# Side-chain changes in an antibody Fv designed against a HicA family toxin

The target was a bacterial type II toxin-antitoxin system HicA family toxin.

Target sequence: MPKKIRELIRELGNSGFYEISRAGKGSHRKFAHLNYSGSVTVSGNPSDDAKPYQEKQVRIASEVTKS

Starting Fv, with heavy and light chains each numbered sequentially: VH: QVQLVQSGAEVKKPGSSVKVSCKASGGNLSDLVIGWVRQAPGQGLEWVGSVKLISGTANYARKFQGRVTITADKSSNIAYMELTSLRFEDTAVYYCARELQLYDDETGRLIILTIPVWGQGTTVTVSS VL: QSALTQPPSASGSPGQSVTISCTGTYNDNGDRGYVSWYQQHAGKVPKLMIFEDNRRRSGVPDRFSGSKSGNTASLTVSGLQAEDEADYYCSSPGSGGGTLVFGGGTKLTVL

Predicted complex (target, then binder):
Amino acid sequence: MPKKIRELIRELGNSGFYEISRAGKGSHRKFAHLNYSGSVTVSGNPSDDAKPYQEKQVRIASEVTKS
Amino acid sequence: QVQLVQSGAEVKKPGSSVKVSCKASGGNLSDLVIGWVRQAPGQGLEWVGSVKLISGTANYARKFQGRVTITADKSSNIAYMELTSLRFEDTAVYYCARELQLYDDETGRLIILTIPVWGQGTTVTVSS
Amino acid sequence: QSALTQPPSASGSPGQSVTISCTGTYNDNGDRGYVSWYQQHAGKVPKLMIFEDNRRRSGVPDRFSGSKSGNTASLTVSGLQAEDEADYYCSSPGSGGGTLVFGGGTKLTVL
Repeated sequence: MPKKIRELIRELGNSGFYEISRAGKGSHRKFAHLNYSGSVTVSGNPSDDAKPYQEKQVRIASEVTKS
Repeated sequence: QVQLVQSGAEVKKPGSSVKVSCKASGGNLSDLVIGWVRQAPGQGLEWVGSVKLISGTANYARKFQGRVTITADKSSNIAYMELTSLRFEDTAVYYCARELQLYDDETGRLIILTIPVWGQGTTVTVSS
Repeated sequence: QSALTQPPSASGSPGQSVTISCTGTYNDNGDRGYVSWYQQHAGKVPKLMIFEDNRRRSGVPDRFSGSKSGNTASLTVSGLQAEDEADYYCSSPGSGGGTLVFGGGTKLTVL
């Protein structure tokens, strides 16, 4: 059962990621973390089903920021 | 957490060159970006440039264009800053720092968001 | 390529609030976001305190706060303590992309 986009965003927040203001356009939202070299882009409406690659990307980002 | 350790202090003559190294270790080193910031005695912070370790792509402050070269050895996670034709006013502490960067899709521009990690600094003294 | 202007000094007594301004003419795509504030004690390396205009780094006391209005960002230090005596620098992205600009710095004295 795929996660929703809003669940991925919540997972990023729980891992200490913050949304970069004015960094995305439309339904593209970008997140950063002071200990992560890069940003995570999450596209789609909060109620949409996440794609497998989005779930993987968020999982990896969350894992590498755990201390 | 990434840690940055710089090479030791340098004393140089005017007209010579200096090359400062910065080794990154610990934490998440993927896609690491190293910037360089200097501070002359009693003066403020001045951004010099940065390099992406994985690609070797560098950006420079306009003031230093032509005299500074910033490079990276991605296999060892070491960045270098070389400043040539040294003058007395180049006397400063030179910091390397981990930059957090963002590519802005709308403008196609690279944005340096913030600098969360700083090296210990390398004092470069230009003296006769 | 925009200069960022800070007052060269600021002062306050213990327990008071002090506000340090950072004014610039960074390109006006309507966004002066991404302002950071750094604290530097004498002889020490700079330390990131505030990023993204108003976000506190973990471990920074909540008496440090950042804000932005128009082309001016502000750092407010409330409940001033002796250890807050330091130099403070703002930073913002440079125009044209790929660069960073620092303000000239503000020496905060606790009286």

All structures and outcomes were computational predictions, not laboratory measurements.

## Mutant 1: light Phe51Ile + light Glu52Met

Light Phe51, a framework residue, lay against target Tyr18 and Leu34, while light Glu52 in CDR-L2 touched Tyr18 and hydrogen-bonded to target Ser21. The mutant was predicted to be damaging, so the starting design remained the running best. Ile51 kept its partners, and Met52 met target Tyr18 and Ile20 but lost the Ser21 bonds, for which nonpolar contact may have been a poor substitute.

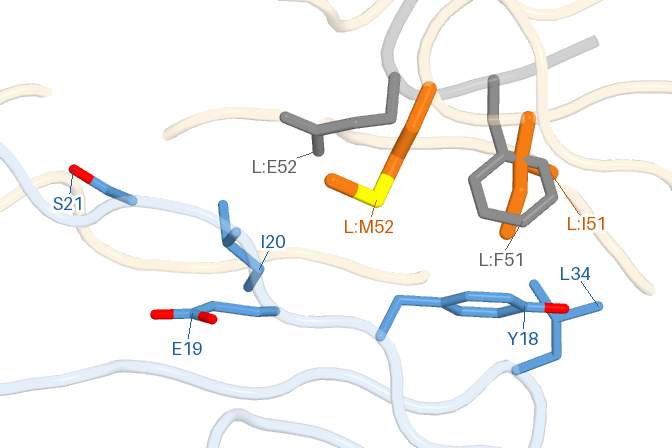
Light Glu52Met + Phe51Ile beside target Tyr18, Ile20, Ser21 and Leu34, with old side chains gray, new ones orange and target residues blue. Only one of the repeated predictions is pictured each time, with dashes for its possible hydrogen bonds; some don't hold up in repeat predictions, and the text doesn't count them.

## Mutant 2: heavy Leu100Ile + heavy Thr114Phe

In CDR-H3, heavy Leu100 rested on target Leu34, which heavy Thr114 only grazed. The pair was predicted to be tolerated, with no clear gain, and was not kept. Both new residues contacted Leu34 in a shifted pose. Heavy Asp31 and Val33 gained hydrogen bonds to target Ser37 while heavy Arg98 lost its bond to Leu34, so gains and losses may have cancelled.

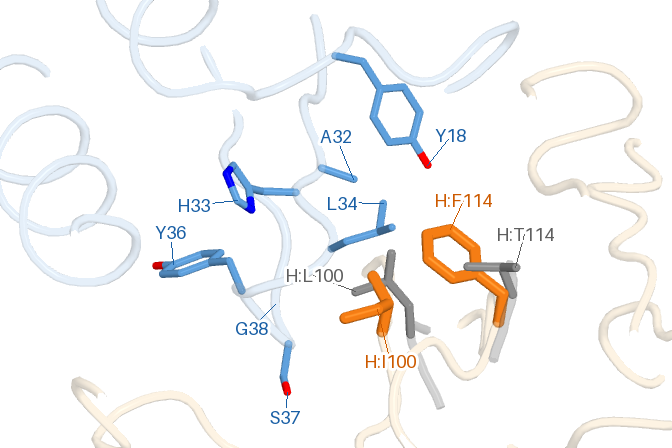
Heavy Leu100Ile + Thr114Phe near target Tyr18, Leu34 and Ser37.

## Mutant 3: heavy Ser30Arg + heavy Asp105Asn + light Tyr34His

The backbone of heavy Ser30 (CDR-H1) hydrogen-bonded to target Ser37, and heavy Asp105 (CDR-H3) formed a salt bridge with target Lys30. Light Tyr34 (CDR-L1) covered target Ile20 and bonded to the Ser21 backbone. The predicted effect was negative. Arg30 preserved the backbone bond, but Asn105 scarcely reached Lys30, and His34 only brushed target Ile20 and Arg22. Losing either the charge pair or the tyrosine's reach could have been responsible.

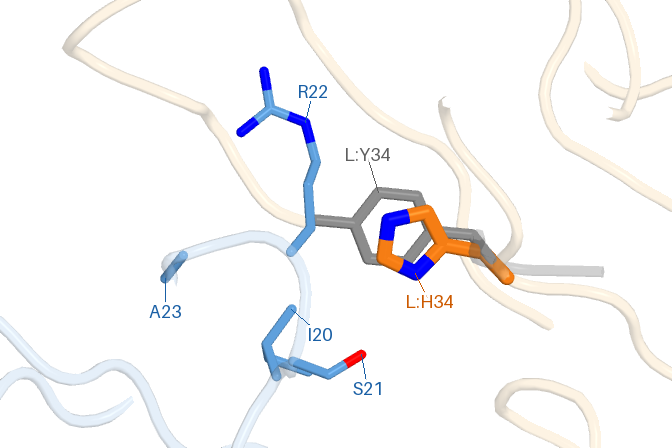
Light Tyr34His with target Ile20, Ser21, Arg22 and Ala23.

## Mutant 4: heavy Ser30Phe + heavy Tyr103His + light Arg55Lys

Heavy Ser30 and Tyr103 (CDR-H3) made backbone hydrogen bonds to target Ser37 and Lys30, respectively, and light Arg55 (CDR-L2) leaned on target Tyr18. This combination was predicted to be damaging. His103 and Lys55 maintained those interactions, and heavy Arg98 gained contact with target Asn35, but Phe30 lost its hold on Ser37, a possible cause of the decline.

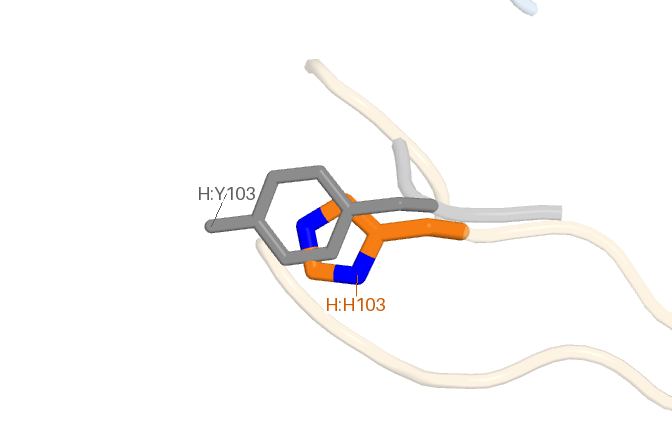
Heavy Tyr103His, with no target residue near enough to draw.

## Mutant 5: heavy Ala58Thr + heavy Gln101Leu + light Arg55His

Neither heavy Ala58 (CDR-H2) nor heavy Gln101 (CDR-H3) consistently touched the target, whereas light Arg55 contacted target Tyr18. The changes had a negative predicted effect. Thr58 stayed clear, Leu101 skimmed target Gly38, and His55 still met Tyr18. Heavy Asp104 and Asp105 gained contacts around target Ala23, while light Glu52 left Tyr18. These mixed contacts did not explain the result.

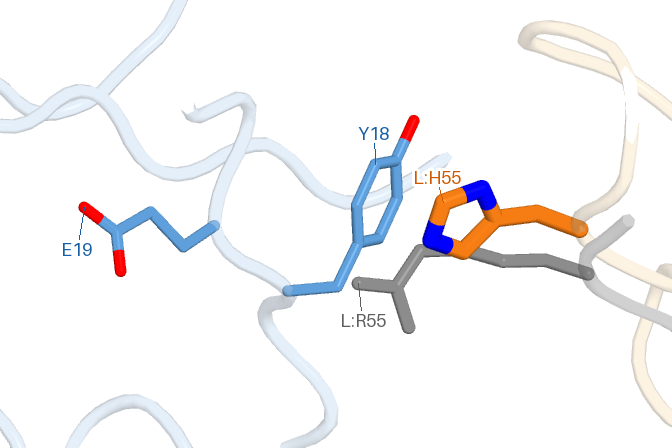
Light Arg55His next to target Tyr18 and Glu19.

## Mutant 6: heavy Leu100Trp + light Gly30Thr + light Arg57Ile

Heavy Leu100 and light Arg57 (CDR-L2) both sat against target Leu34; light Gly30 (CDR-L1) had no stable partner. The mutant was predicted to be damaging. Trp100 spread across target Tyr18, Ala32, His33 and Leu34, Ile57 retained Leu34, and Thr30 remained unengaged. The pose shifted, suggesting that the bulky indole displaced the Fv despite its wider contact.

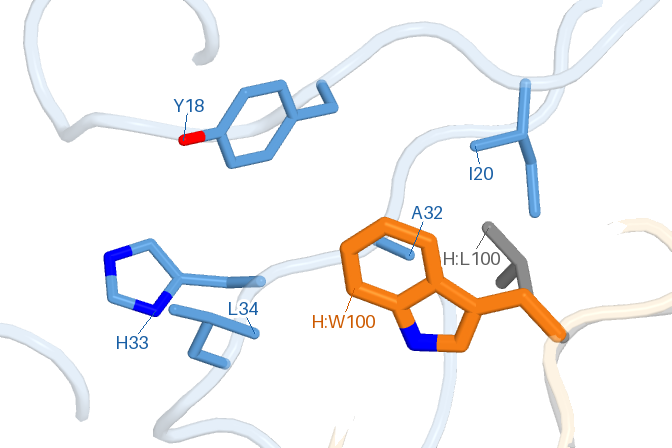
Heavy Leu100Trp among target Tyr18, Ala32, His33 and Leu34, with the old binder superposed on the new pose.

## Mutant 7: heavy Leu32Asp + heavy Gln101Thr + light Gly33Asp

Heavy Leu32 (CDR-H1) only grazed target Ser37, and heavy Gln101 and light Gly33 (CDR-L1) made no lasting contact. The predicted effect was positive, and this mutant became the running best. Asp32 hydrogen-bonded to Ser37, and both Asp33 and the unchanged light Asp53 formed salt bridges with target Arg22. Thr101 remained unengaged, and heavy Leu100 came off target Leu34. The new polar pairings probably helped, although no change was tested alone.

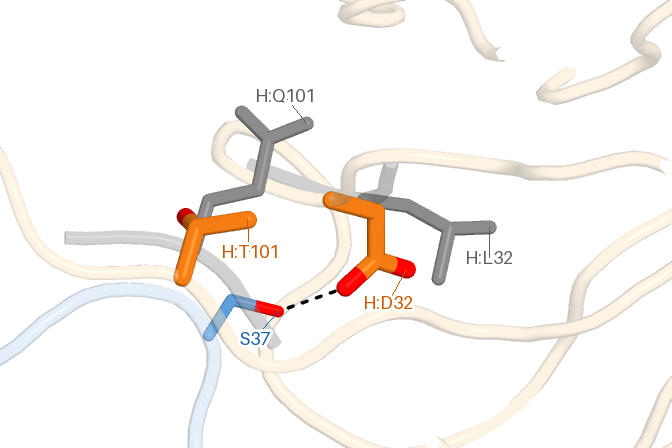
Heavy Leu32Asp + Gln101Thr with target Ser37.

## Mutant 8: heavy Leu100Phe + light Asp53Glu

In the new running best, heavy Leu100 touched target Ala32, and light Asp53 (CDR-L2) paired with target Arg22. Replacing both was predicted to be severely damaging. The Fv could not be placed reliably, leaving new contacts unknown. A rigid ring may have crowded the interface, or the longer acid may have fitted Arg22 poorly.

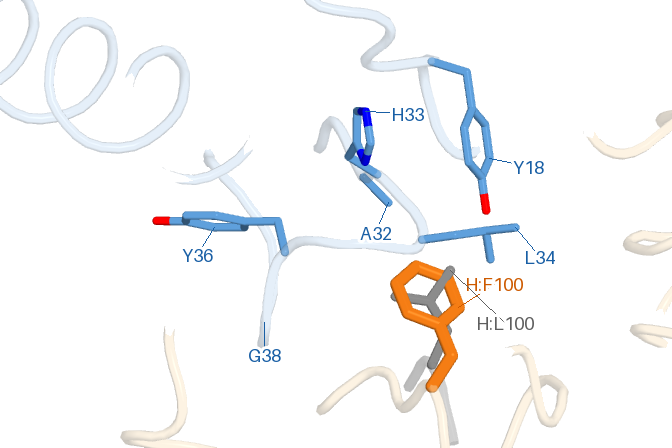
Heavy Leu100Phe near target Tyr18, Ala32, His33 and Leu34.

## Mutant 9: heavy Arg98Phe + light Tyr34Gln

Heavy Arg98 (CDR-H3) lay loosely along target Leu34 to Ser37, while light Tyr34 engaged target Ile20 and the Ser21 backbone. The predicted effect was strongly negative. Phe98 met Ser37, but Gln34 hardly reached Ile20 or Ser21. The pose moved, separating heavy Asn28 and Asp31 from Ser37 and heavy Leu102 from target Ala23. Either original residue may have helped orient the Fv.

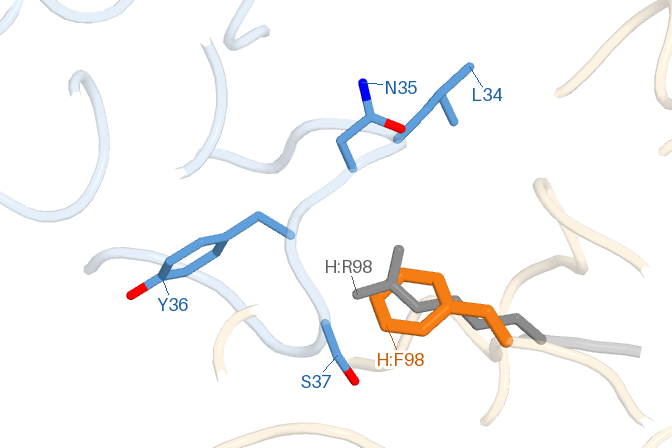
Heavy Arg98Phe alongside target Leu34, Asn35, Tyr36 and Ser37.

## Mutant 10: heavy Pro116Trp + light Tyr34Gln + light Phe51Val

Heavy Pro116 (CDR-H3) and light Phe51 shared target Leu34, with Phe51 also touching target Tyr18; light Tyr34 held target Ile20 and Ser21. Together the changes were predicted to be highly damaging. No dependable pose emerged. Adding bulk beside Leu34 while removing light-chain rings plausibly spoiled the fit.

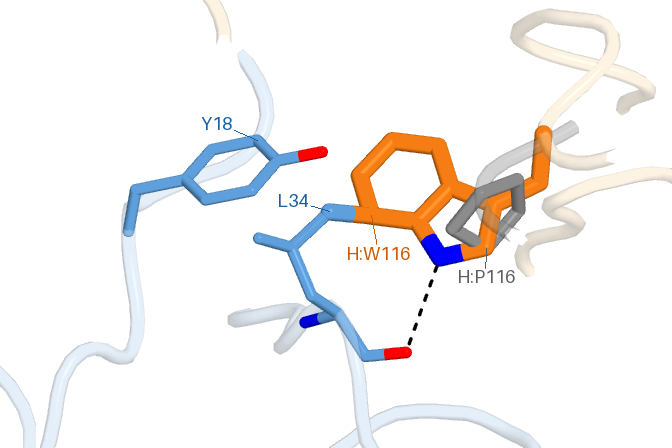
Heavy Pro116Trp with target Tyr18 and Leu34.

## Mutant 11: heavy Leu102Phe + heavy Glu106Asp

Within CDR-H3, heavy Leu102 nestled against target Ile20, Ala23 and Lys30, whereas heavy Glu106 had no consistent partner. This mutant was predicted to be advantageous and became the running best. Phe102 kept the same neighbors, Asp106 lightly touched target Lys25, and heavy Leu100 gained contact with target His33 and Leu34. The ring may have filled its site better, though its contribution was not separated from that of Asp106.

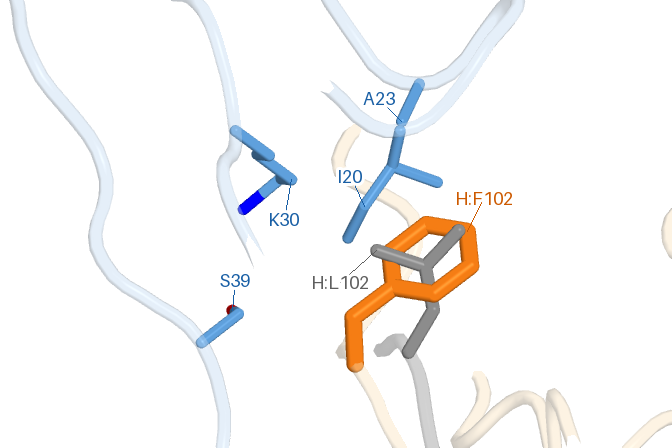
Heavy Leu102Phe among target Ile20, Ala23, Lys30 and Ser39.

## Mutant 12: heavy Asp31Arg + heavy Arg98Thr

Heavy Asp31 (CDR-H1) rested on target Ser37. Heavy Arg98 now touched target Asn35 and hydrogen-bonded to Ser37 and the backbones of target Leu34 and Tyr36. The pair had a strongly negative predicted effect. Neither replacement held on to the target, and the Fv adopted a different pose. Threonine was probably too short to reproduce arginine's bonds, and the charge reversal at heavy position 31 may have contributed.

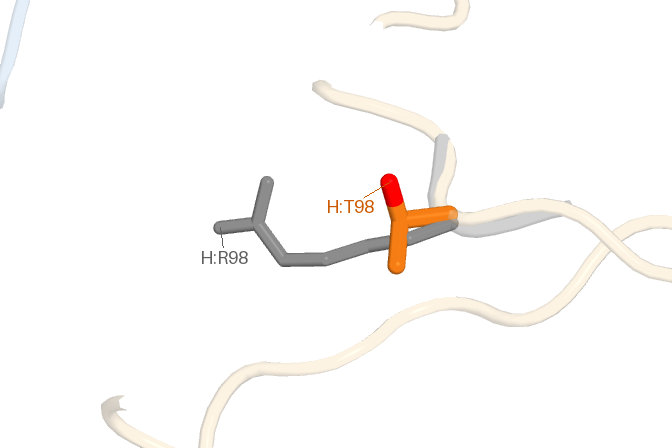
Heavy Arg98Thr, with the old binder superposed on the new pose and no target residue within drawing range.

## Mutant 13: light Arg32Tyr + light Leu100Phe

Neither light Arg32 (CDR-L1) nor light Leu100 (CDR-L3) contacted the target persistently. The changes were predicted to be advantageous, and both entered the running best. Tyr32 just reached target Arg22 and Ala23, while Phe100 remained unengaged. Heavy Asn28 settled against target Ser37, and heavy Leu100 left target Tyr18. Removing a positive charge near Arg22 might have helped, but the contacts gave no clear explanation.

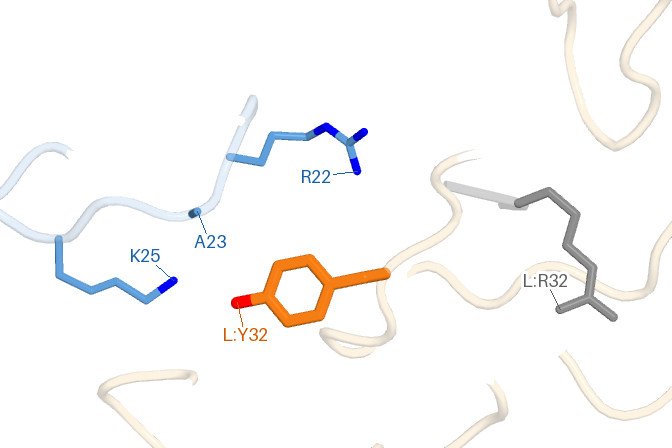
Light Arg32Tyr near target Arg22, Ala23 and Lys25, with the old binder superposed on the new pose.

## Mutant 14: heavy Arg98Asp + heavy Tyr103Trp + heavy Asp105His

Heavy Arg98 bonded to the backbones of target Leu34 and Tyr36 and lay against Tyr36 and Ser37. Target Lys30 was held by the heavy Tyr103 backbone and a salt bridge from heavy Asp105. The mutant was predicted to be severely damaging, and its placement was too uncertain to assign contacts. Aspartate could not replace arginine as a hydrogen-bond donor, nor histidine supply a negative charge; either loss may have mattered.

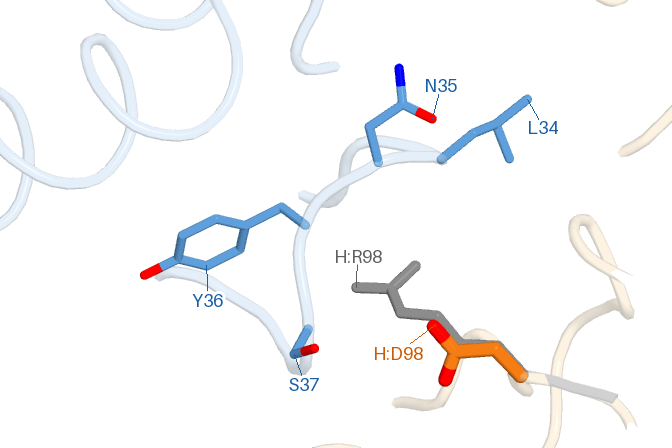
Heavy Arg98Asp beside target Leu34 to Ser37, with the mutant superposed on the earlier design's pose.

## Mutant 15: light Tyr32Leu + light Tyr34Lys + light Phe51Leu

Light Tyr32 brushed target Arg22 and Ala23, light Tyr34 covered target Ile20 and Ser21 and bonded to the latter's backbone, and light Phe51 met target Tyr18 and Leu34. The predicted effect was negative. Leu32 lost contact, Lys34 kept only the hydrogen bond, and Leu51 retained its partners. Light Lys68 no longer sat near the like-charged Arg22, but lost aromatic packing apparently outweighed that relief.

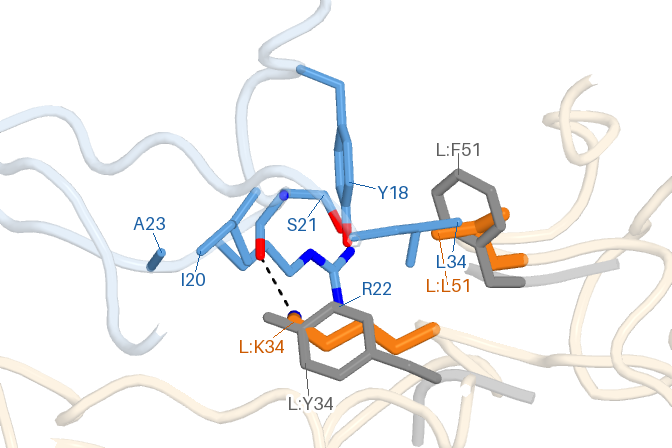
Light Tyr34Lys + Phe51Leu with target Tyr18, Ile20, Ser21, Arg22 and Leu34.

## The final design and the target's preferences

Mutant 13 was the overall best: VH: QVQLVQSGAEVKKPGSSVKVSCKASGGNLSDDVIGWVRQAPGQGLEWVGSVKLISGTANYARKFQGRVTITADKSSNIAYMELTSLRFEDTAVYYCARELTFYDDDTGRLIILTIPVWGQGTTVTVSS VL: QSALTQPPSASGSPGQSVTISCTGTYNDNGDYDYVSWYQQHAGKVPKLMIFEDNRRRSGVPDRFSGSKSGNTASLTVSGLQAEDEADYYCSSPGSGGGTFVFGGGTKLTVL

It carried heavy Leu32Asp + Gln101Thr + Leu102Phe + Glu106Asp and light Arg32Tyr + Gly33Asp + Leu100Phe. It was predicted to be far better than the start, with a confidently modelled interface.

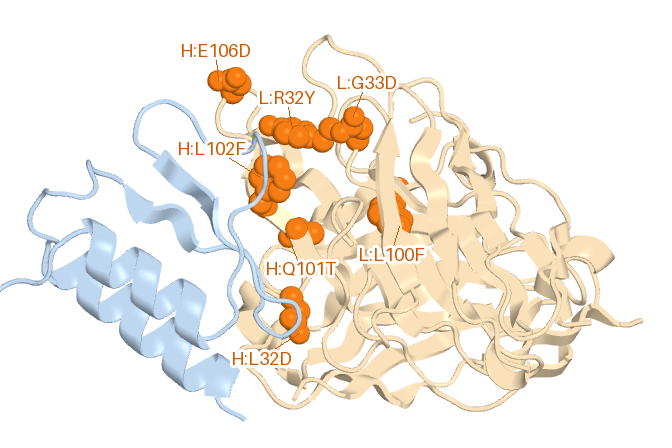
The final complex, with the target pale blue, the binder pale orange and side chains differing from the start as orange spheres.

The predictions favored acids facing the target's basic residues: light Asp33 at Arg22, heavy Asp105 at Lys30 and heavy Asp106 at Lys25, all salt-bridged in the final model. They also favored hydrogen bonds from heavy Arg98 and Asp32 to the target loop spanning Leu34 to Ser37, and from light Tyr34 and Glu52 to target Ser21. Aromatic rings suited heavy position 102 and light position 34 over target Ile20, and light position 51 over target Tyr18 and Leu34, whereas heavy position 100 did best with leucine or isoleucine.

The predictions disfavored aromatic bulk at heavy position 100 and every mutant replacing heavy Ser30 or Asp105, light Tyr34, Phe51 or Arg55, or, with consistently large penalties, heavy Arg98. Because changes always came in groups, these preferences for individual positions remained inferences.